A histidine, set in a helix among arginines and a lysine, marks the binding site on this target, a DUF4258 domain-containing protein from Campylobacterota. The site extends across neighbouring strands and loops, and the binder is a nanobody. All structures here are computer models, and all binding effects are predicted from them rather than measured.

Target sequence, possibly one domain of the protein: MKISRHGSKRIKERVGLPKRAHLRHIQSVLKLGNKVTETTKDGFKMIHNGFLYIFANLENNEPILVTTYEEPNKNYIKLANFKN

Starting nanobody: QVQLQESGGGLVQAGGSLRLSCAASGTILSRNVNGWYRQAPGKEREFVATIFNGGETYYADSVKGRFTISRDNAKNTVYLQMNSLKPEDTAVYYCAVLRFDVGVRRYWGQGTQVTVSS

The two are predicted to dock like this:
């Protein structure tokens, strides 16, 4: 499991965790969070403790965190206008 | 309608270089994750390179140090600079954009052929 530099930056900015905690936090999200989209070969989304996490599969079988948002609303509201 | 138009493919001798371009319409590349994939005859499509919405890049081990992905946000275009080409790089190269506004889904271009002769 990997975290992109952009994903790490968003964890710091939006979730408020120091860089040294990011990998452990995302491992926890993958283990304990709730999937909010179907998992496809392209990726999936998780919700954990009020935050939405976007994961992509770049090379088979290993997700990478793309970004995170504070959860705006339930029912998978489109986030097209947020800074990605 | 997401549309991706690849260009810049062709025939090149081993050791040579090519630059692929992918112009996008119907999506804003800088808001999404962009990538290049390739498929050789009889093989599965494989990952080559990605550029994240924040500009970070990631490469498959087989191309690292030889290929460079970049993006021109004003032109809504992503590029793949391919140097030190090998016959093993022969494939159809596909541009892709990964969108995550609804589900997480990758959209594909039509592909451009790259042939590297020995």
């Amino acid at each position: 499991m990997k975290i992109s530099r952009h994903g790490s930056k968003r964890i710091k900015e939006r979730v408020g965790l120091p860089k040294r905690a990011h990998l452990r936090h995302i491992q926890s999200v993958l283990k304990l969070g709730n999937k909010v989209t179907e998992t496809t070969k392209d990726g999936f989304k998780m919700i954990h403790n009020g935050f939405l996490y976007i994961f992509a599969n770049l090379e088979n079988n290993e997700p990478i965190l793309v970004t995170t948002y504070e959860e705006p609303n339930k029912n998978y509201i489109k986030l097209a206008n947020f800074k990605n | 309608q997401v549309q991706l138009q690849e260009s810049g493919g062709g025939l090149v001798q081993a050791g040579g270089s090519l630059r692929l371009s992918c112009a996008a319409s119907g999506t804003i590349l800088s808001r999404n994750v962009n990538g290049w994939y390739r498929q050789a005859p009889g093989k599965e499509r494989e990952f080559v390179a990605t550029i994240f919405n924040g500009g970070e890049t990631y490469y498959a081990d087989s191309v690292k140090g030889r290929f460079t992905i970049s993006r021109d946000n004003a032109k809504n275009t992503v590029y793949l600079q391919m140097n030190s080409l090998k016959p093993e790089d022969t494939a159809v190269y596909y541009c892709a954009v990964l969108r995550f506004d609804v589900g997480v889904r990758r959209y594909w271009g039509q592909g451009t052929q790259v042939t590297v002769s020995s």

Each variant is built on, and compared with, the best design so far, called the template.

## Variant 1: E56W and V104Q

E56W with V104Q is flagged for a large predicted affinity loss. In the template, CDR2's E56 lies against target S4 and R5, and CDR3's V104 against target G43, F44 and K45. The variant cannot be placed reliably, so neither mutation can be singled out. Both are dropped.

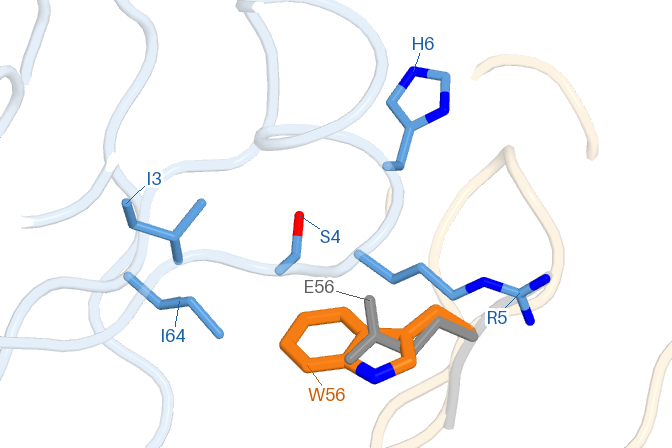
E56W, overlaid on the earlier pose, with the old side chain gray, the new one orange and target residues, including S4, R5 and H6, blue. Each close-up shows one of several predicted models, with close polar atoms joined by dashes; only those that persist from model to model count as bonds in the text.

## Variant 2: N53E

With N53E, the binder is predicted to grip the target better. This CDR2 residue leaves the target's terminal N84 to hydrogen-bond with target H6 and T67 and form a salt bridge with R10. An acid probably suits this basic helix, outweighing some packing lost nearby. N53E enters the template.

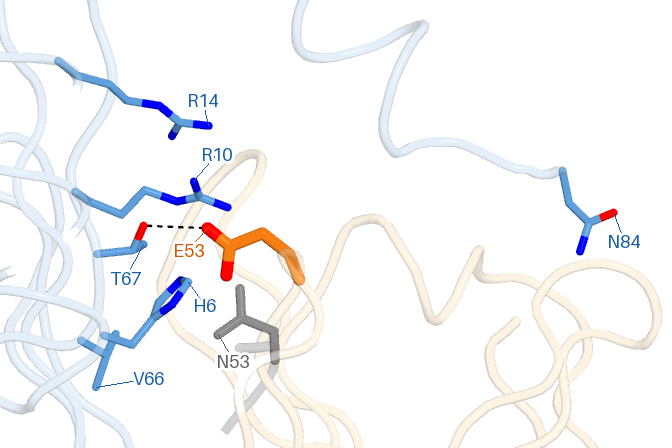
N53E with target H6, R10, T67 and N84.

## Variant 3: Y58K

Given Y58K, the variant is expected to surpass the template in binding. The CDR2 tyrosine hydrogen-bonds to target E59, whereas lysine lies along that glutamate and forms a salt bridge. Charge pairing is the likely benefit, and binder V33 also gains contact with target L58. Y58K is kept.

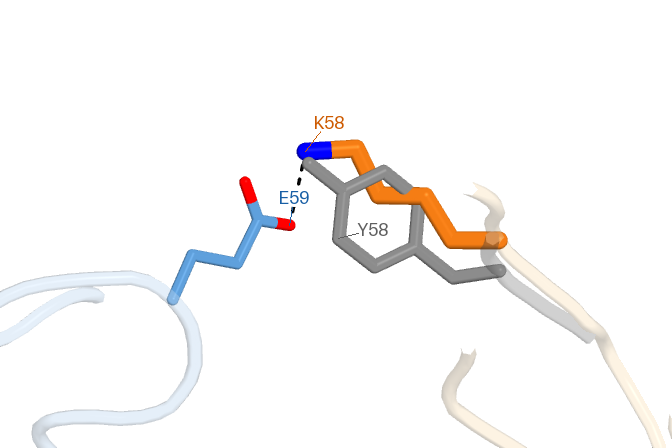
Y58K with target E59.

## Variant 4: F52L

F52L is flagged for a predicted affinity loss. The CDR2 phenylalanine rests against target S4, H6, L58 and V66, which leucine only grazes. The broad ring seems to fill this space better than a smaller, branched side chain. F52 stays.

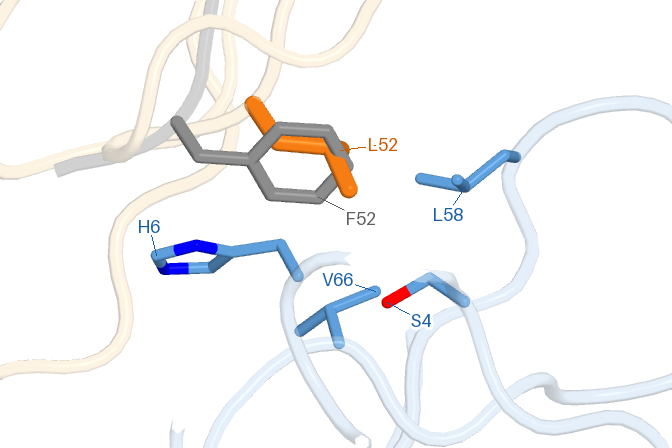
F52L with target S4, H6, L58 and V66.

## Variant 5: E56L

With E56L, the modelled grip is about the same. Leucine keeps CDR2 against target H6 but gives up the hydrogen bonds to it and the salt bridge to target R5. Those polar bonds may do little more than repay the cost of shedding water. The template keeps E56.

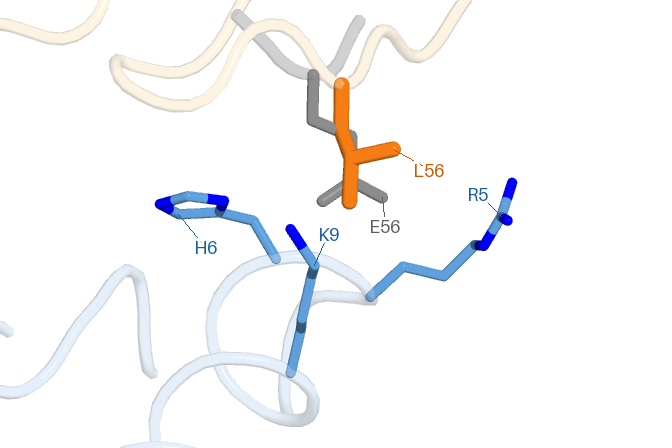
E56L with target R5, H6 and K9.

## Variant 6: V104M

Given V104M, binding is expected to fall short of the template's. Valine sits on target G43 and F44, while methionine leaves F44 and reaches K45, I54 and A56. Meanwhile binder F100 loses target Y69, and binder R106 its salt bridge to target D42. The longer side chain may displace its CDR3 neighbours, and it is dropped.

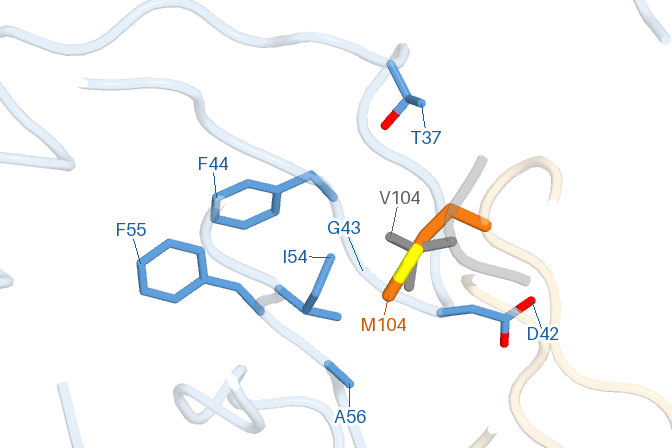
V104M with target G43, F44, I54 and A56.

## Variant 7: R106Y

R106Y is flagged as making little difference to predicted affinity. Tyrosine loses the salt bridge to target D42 but preserves this CDR3 position's packing and backbone hydrogen bond there, plus a bond to the backbone of target N57. The charge therefore looks dispensable, though R106 stays.

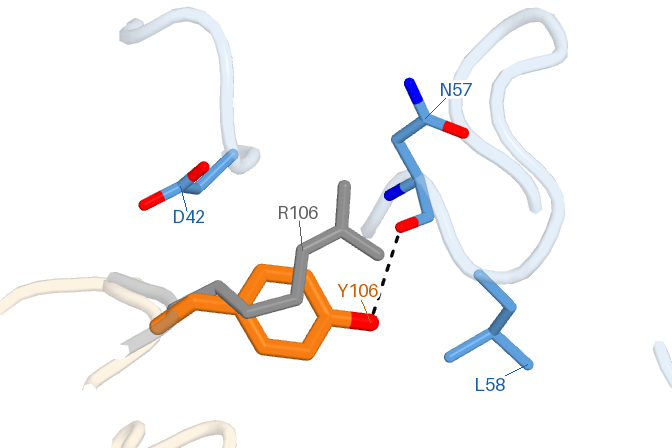
R106Y with target D42, N57 and L58.

## Variant 8: R31E

With R31E, the binder is predicted to hold on about as well as before. Neither residue makes lasting contact with the target from this CDR1 position, which probably explains why reversing the charge matters so little. The template is unchanged.

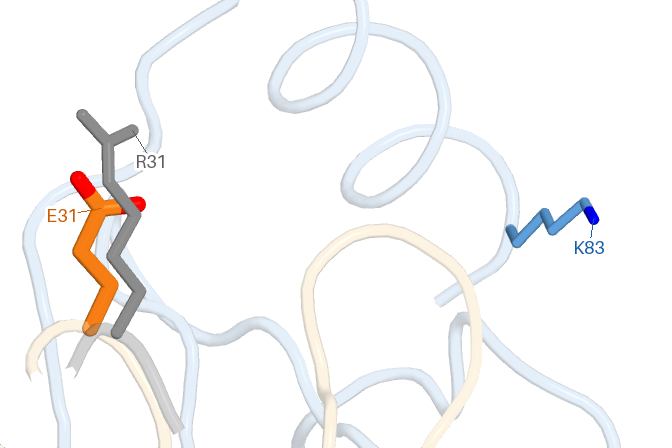
R31E with target K83.

## Variant 9: F100I

Given F100I, the variant is expected to bind less well than the template. The CDR3 ring spans target I54, T67 and Y69. Isoleucine keeps the backbone hydrogen bond to target K45, but its side chain meets only I54, suggesting that hydrophobicity without reach is insufficient. F100 stays.

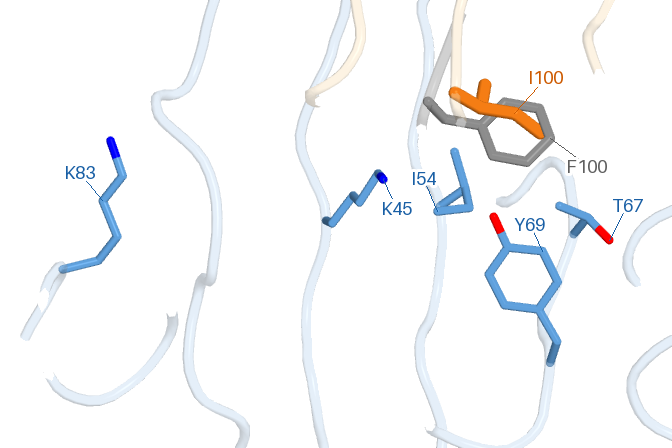
F100I with target K45, I54, T67 and Y69.

## Variant 10: F100Q

F100Q is flagged for a computed drop in affinity and is set aside. Glutamine retains target K45 and I54 and hydrogen-bonds to Y69, but lacks the ring's packing against T67 and Y69. Taken with isoleucine, this points to a preference for a broad aromatic surface.

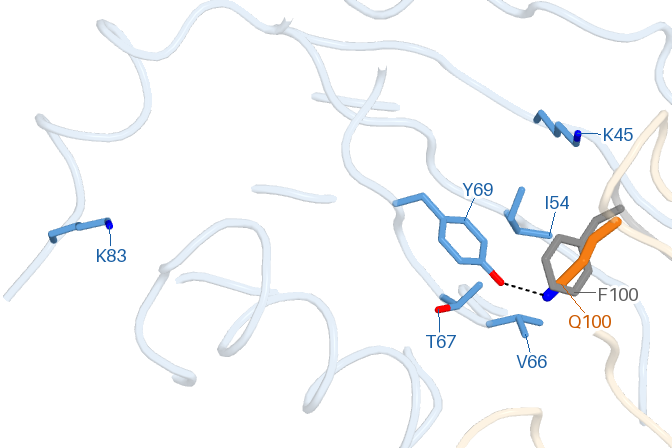
F100Q with target K45, I54, T67 and Y69.

## Variant 11: L98N

With L98N, the predicted grip is far worse. The CDR3 leucine covers target A56 and L58, while the asparagine variant has no dependable binding pose. A polar amide is plausibly a poor match for this nonpolar patch. L98 stays.

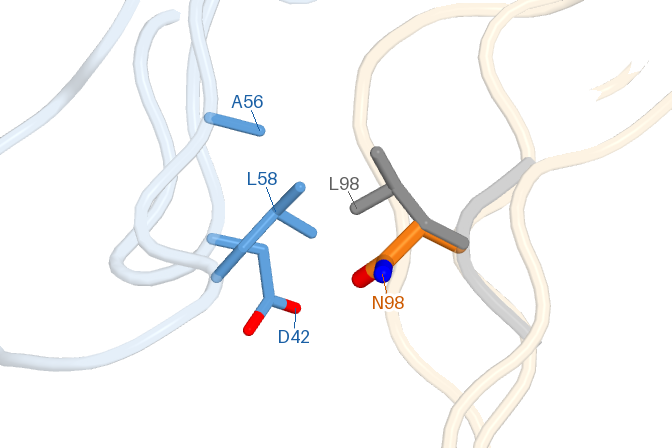
L98N, overlaid on the earlier pose, with target D42, A56 and L58.

## Variant 12: V104H

Given V104H, binding is expected to fall far below the template's. Valine fits against target G43 and F44 while its backbone bonds to target T40. The histidine variant's placement is uncertain, so crowding by the larger, more polar ring is only an inference. V104 stays.

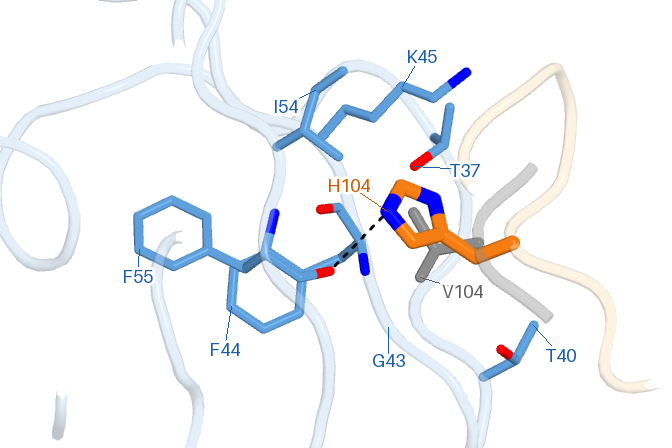
V104H with target T40, G43, F44 and K45.

## Variant 13: V102L and V104G

V102L with V104G is flagged for a large predicted affinity loss. In the template's CDR3, V102 only brushes target T37 and K45, while V104 is seated on the target strand. Glycine would remove that packing and loosen the loop, but no trustworthy pose emerges and neither mutation is tested alone. Both are discarded.

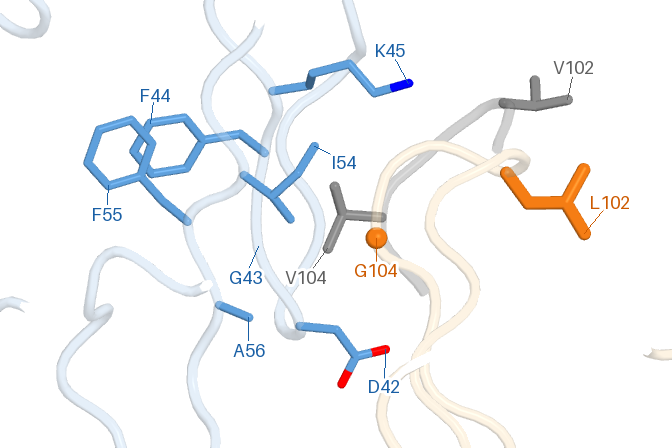
V104G and V102L, overlaid on the earlier pose, with target G43, F44 and K45.

## Variant 14: G54D

With G54D, the binder is predicted to grip less well. The CDR2 glycine hardly meets the target, and aspartate adds salt bridges to target K9 and R10. However, binder E53 loses packing against target H6 and its hydrogen bond to T67, and binder F52 loses target S4. The new charge pairs apparently cost more than they return, and G54 stays.

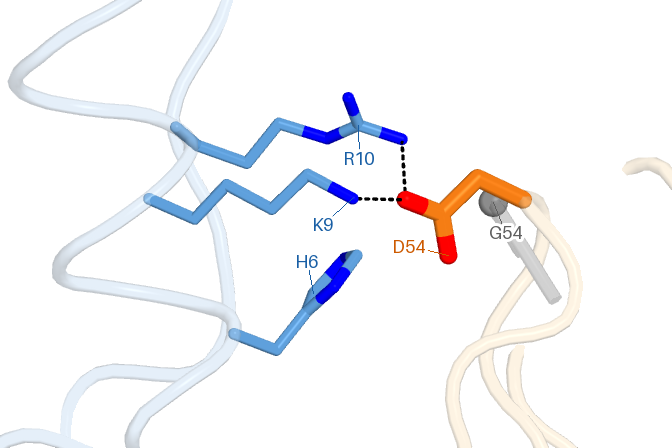
G54D with target H6, K9 and R10.

## Variant 15: F52L and G103S

Given F52L and G103S, the variant is expected to trail the template in binding. Of the phenylalanine's partners, leucine keeps only target V66, and the CDR3 serine merely skims target T37, E38 and T40. F52L alone is already unfavorable and could account for the result, leaving serine's effect unclear. Neither is kept.

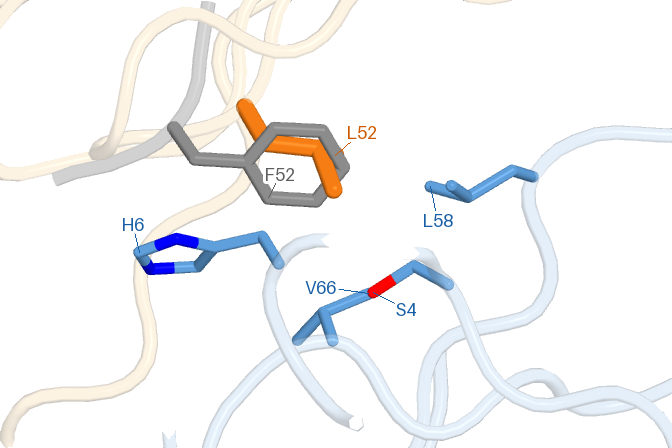
F52L with target S4, H6, L58 and V66.

## Variant 16: V102G and G103P

V102G with G103P is flagged for a predicted affinity gain. Both CDR3 positions have only glancing contacts in the template. Now G102 forms a backbone hydrogen bond to target K45, and P103 rests on target T37 and E38. Binder R105 also gains a salt bridge to target E38 and contact with T40.

Glycine's freedom beside proline's rigidity may shape a better-fitting turn, though their contributions cannot be separated. Both enter the template.

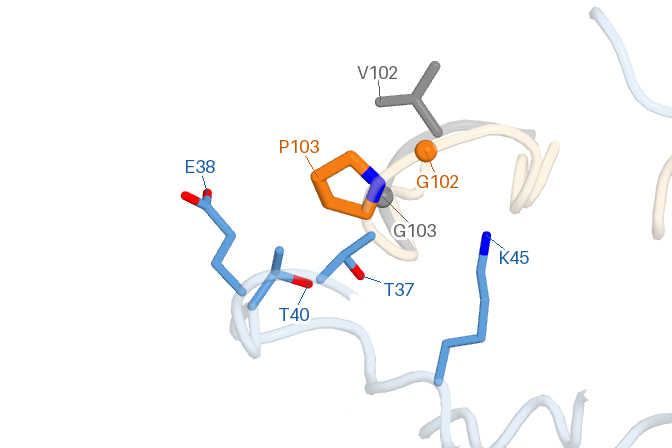
V102G and G103P with target T37, E38, T40 and K45.

## Variant 17: D101G and R105K

With D101G and R105K, the modelled grip weakens. In CDR3, glycine turns a faint contact with target K45 into a backbone hydrogen bond, but lysine loses arginine's hold on target E38 and T40. Lysine's shorter reach or a floppier loop could be responsible. The pair is dropped.

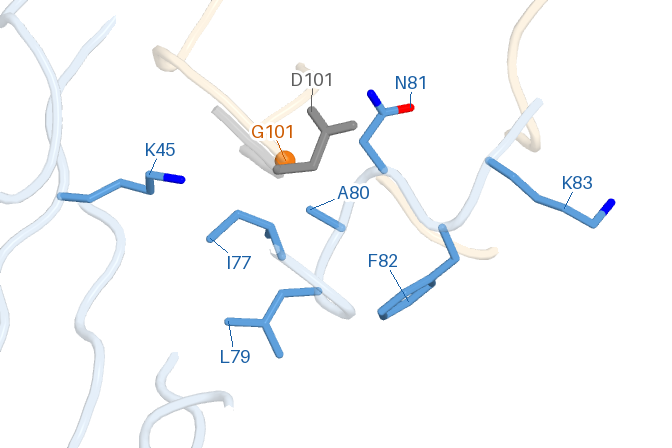
D101G with target K45, I77 and L79 through K83.

## Variant 18: R31D and N32P

Given R31D and N32P, the variant is expected to roughly equal the template in binding. Neither original CDR1 residue holds the target, and proline does not either. Aspartate adds a hydrogen bond to target N84, while packing gains and losses elsewhere may cancel. The template is unchanged.

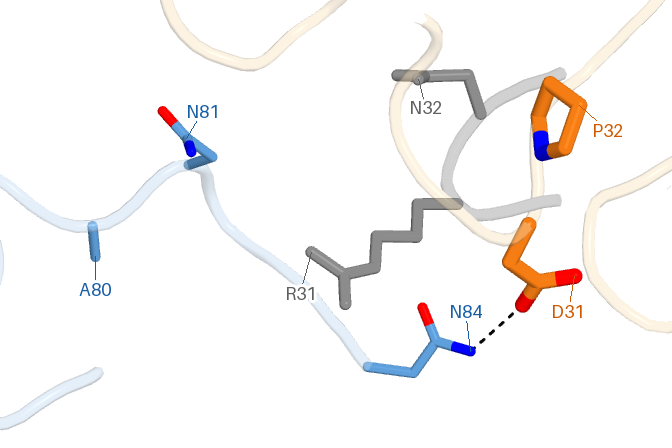
R31D and N32P with target A80, N81 and N84.

## The resulting design

The best design is variant 16, carrying N53E, Y58K, V102G and G103P. It is predicted to bind far better than the starting nanobody, with moderate confidence in the modelled interface.

Final nanobody: QVQLQESGGGLVQAGGSLRLSCAASGTILSRNVNGWYRQAPGKEREFVATIFEGGETKYADSVKGRFTISRDNAKNTVYLQMNSLKPEDTAVYYCAVLRFDGPVRRYWGQGTQVTVSS

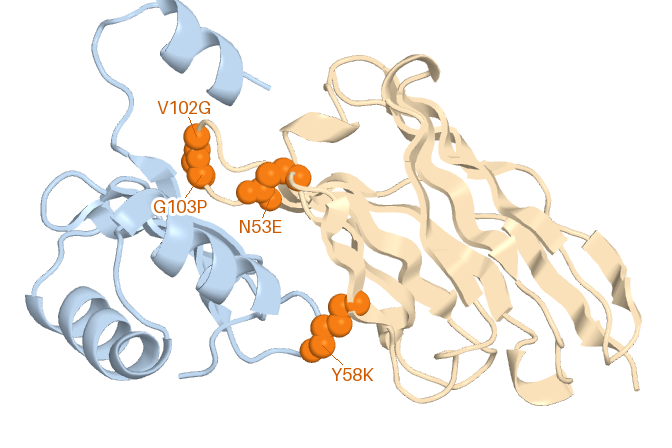
The final complex, with the target pale blue, the binder pale orange and side chains that differ from the start as orange spheres.

## What this target wants

In CDR2, the predictions favor complementary charges around an aromatic anchor: glutamate at 53 facing target H6, R10 and T67, lysine at 58 facing target E59, and phenylalanine at 52 bridging target S4, H6, L58 and V66.

In CDR3, they favor closely fitted nonpolar side chains: leucine at 98 against target A56, phenylalanine at 100 across target I54, T67 and Y69, and compact valine at 104 on target G43 and F44. A glycine-proline pair at 102 and 103 goes with backbone bonding to target K45 and with binder R105 reaching target E38.

Binder positions 31, 32, 56 and 106 tolerate the replacements tried. The predictions argue against removing the rings at 52 and 100, making 98 polar, enlarging 104, or adding an acid at 54, where new salt bridges come at the expense of neighbouring contacts.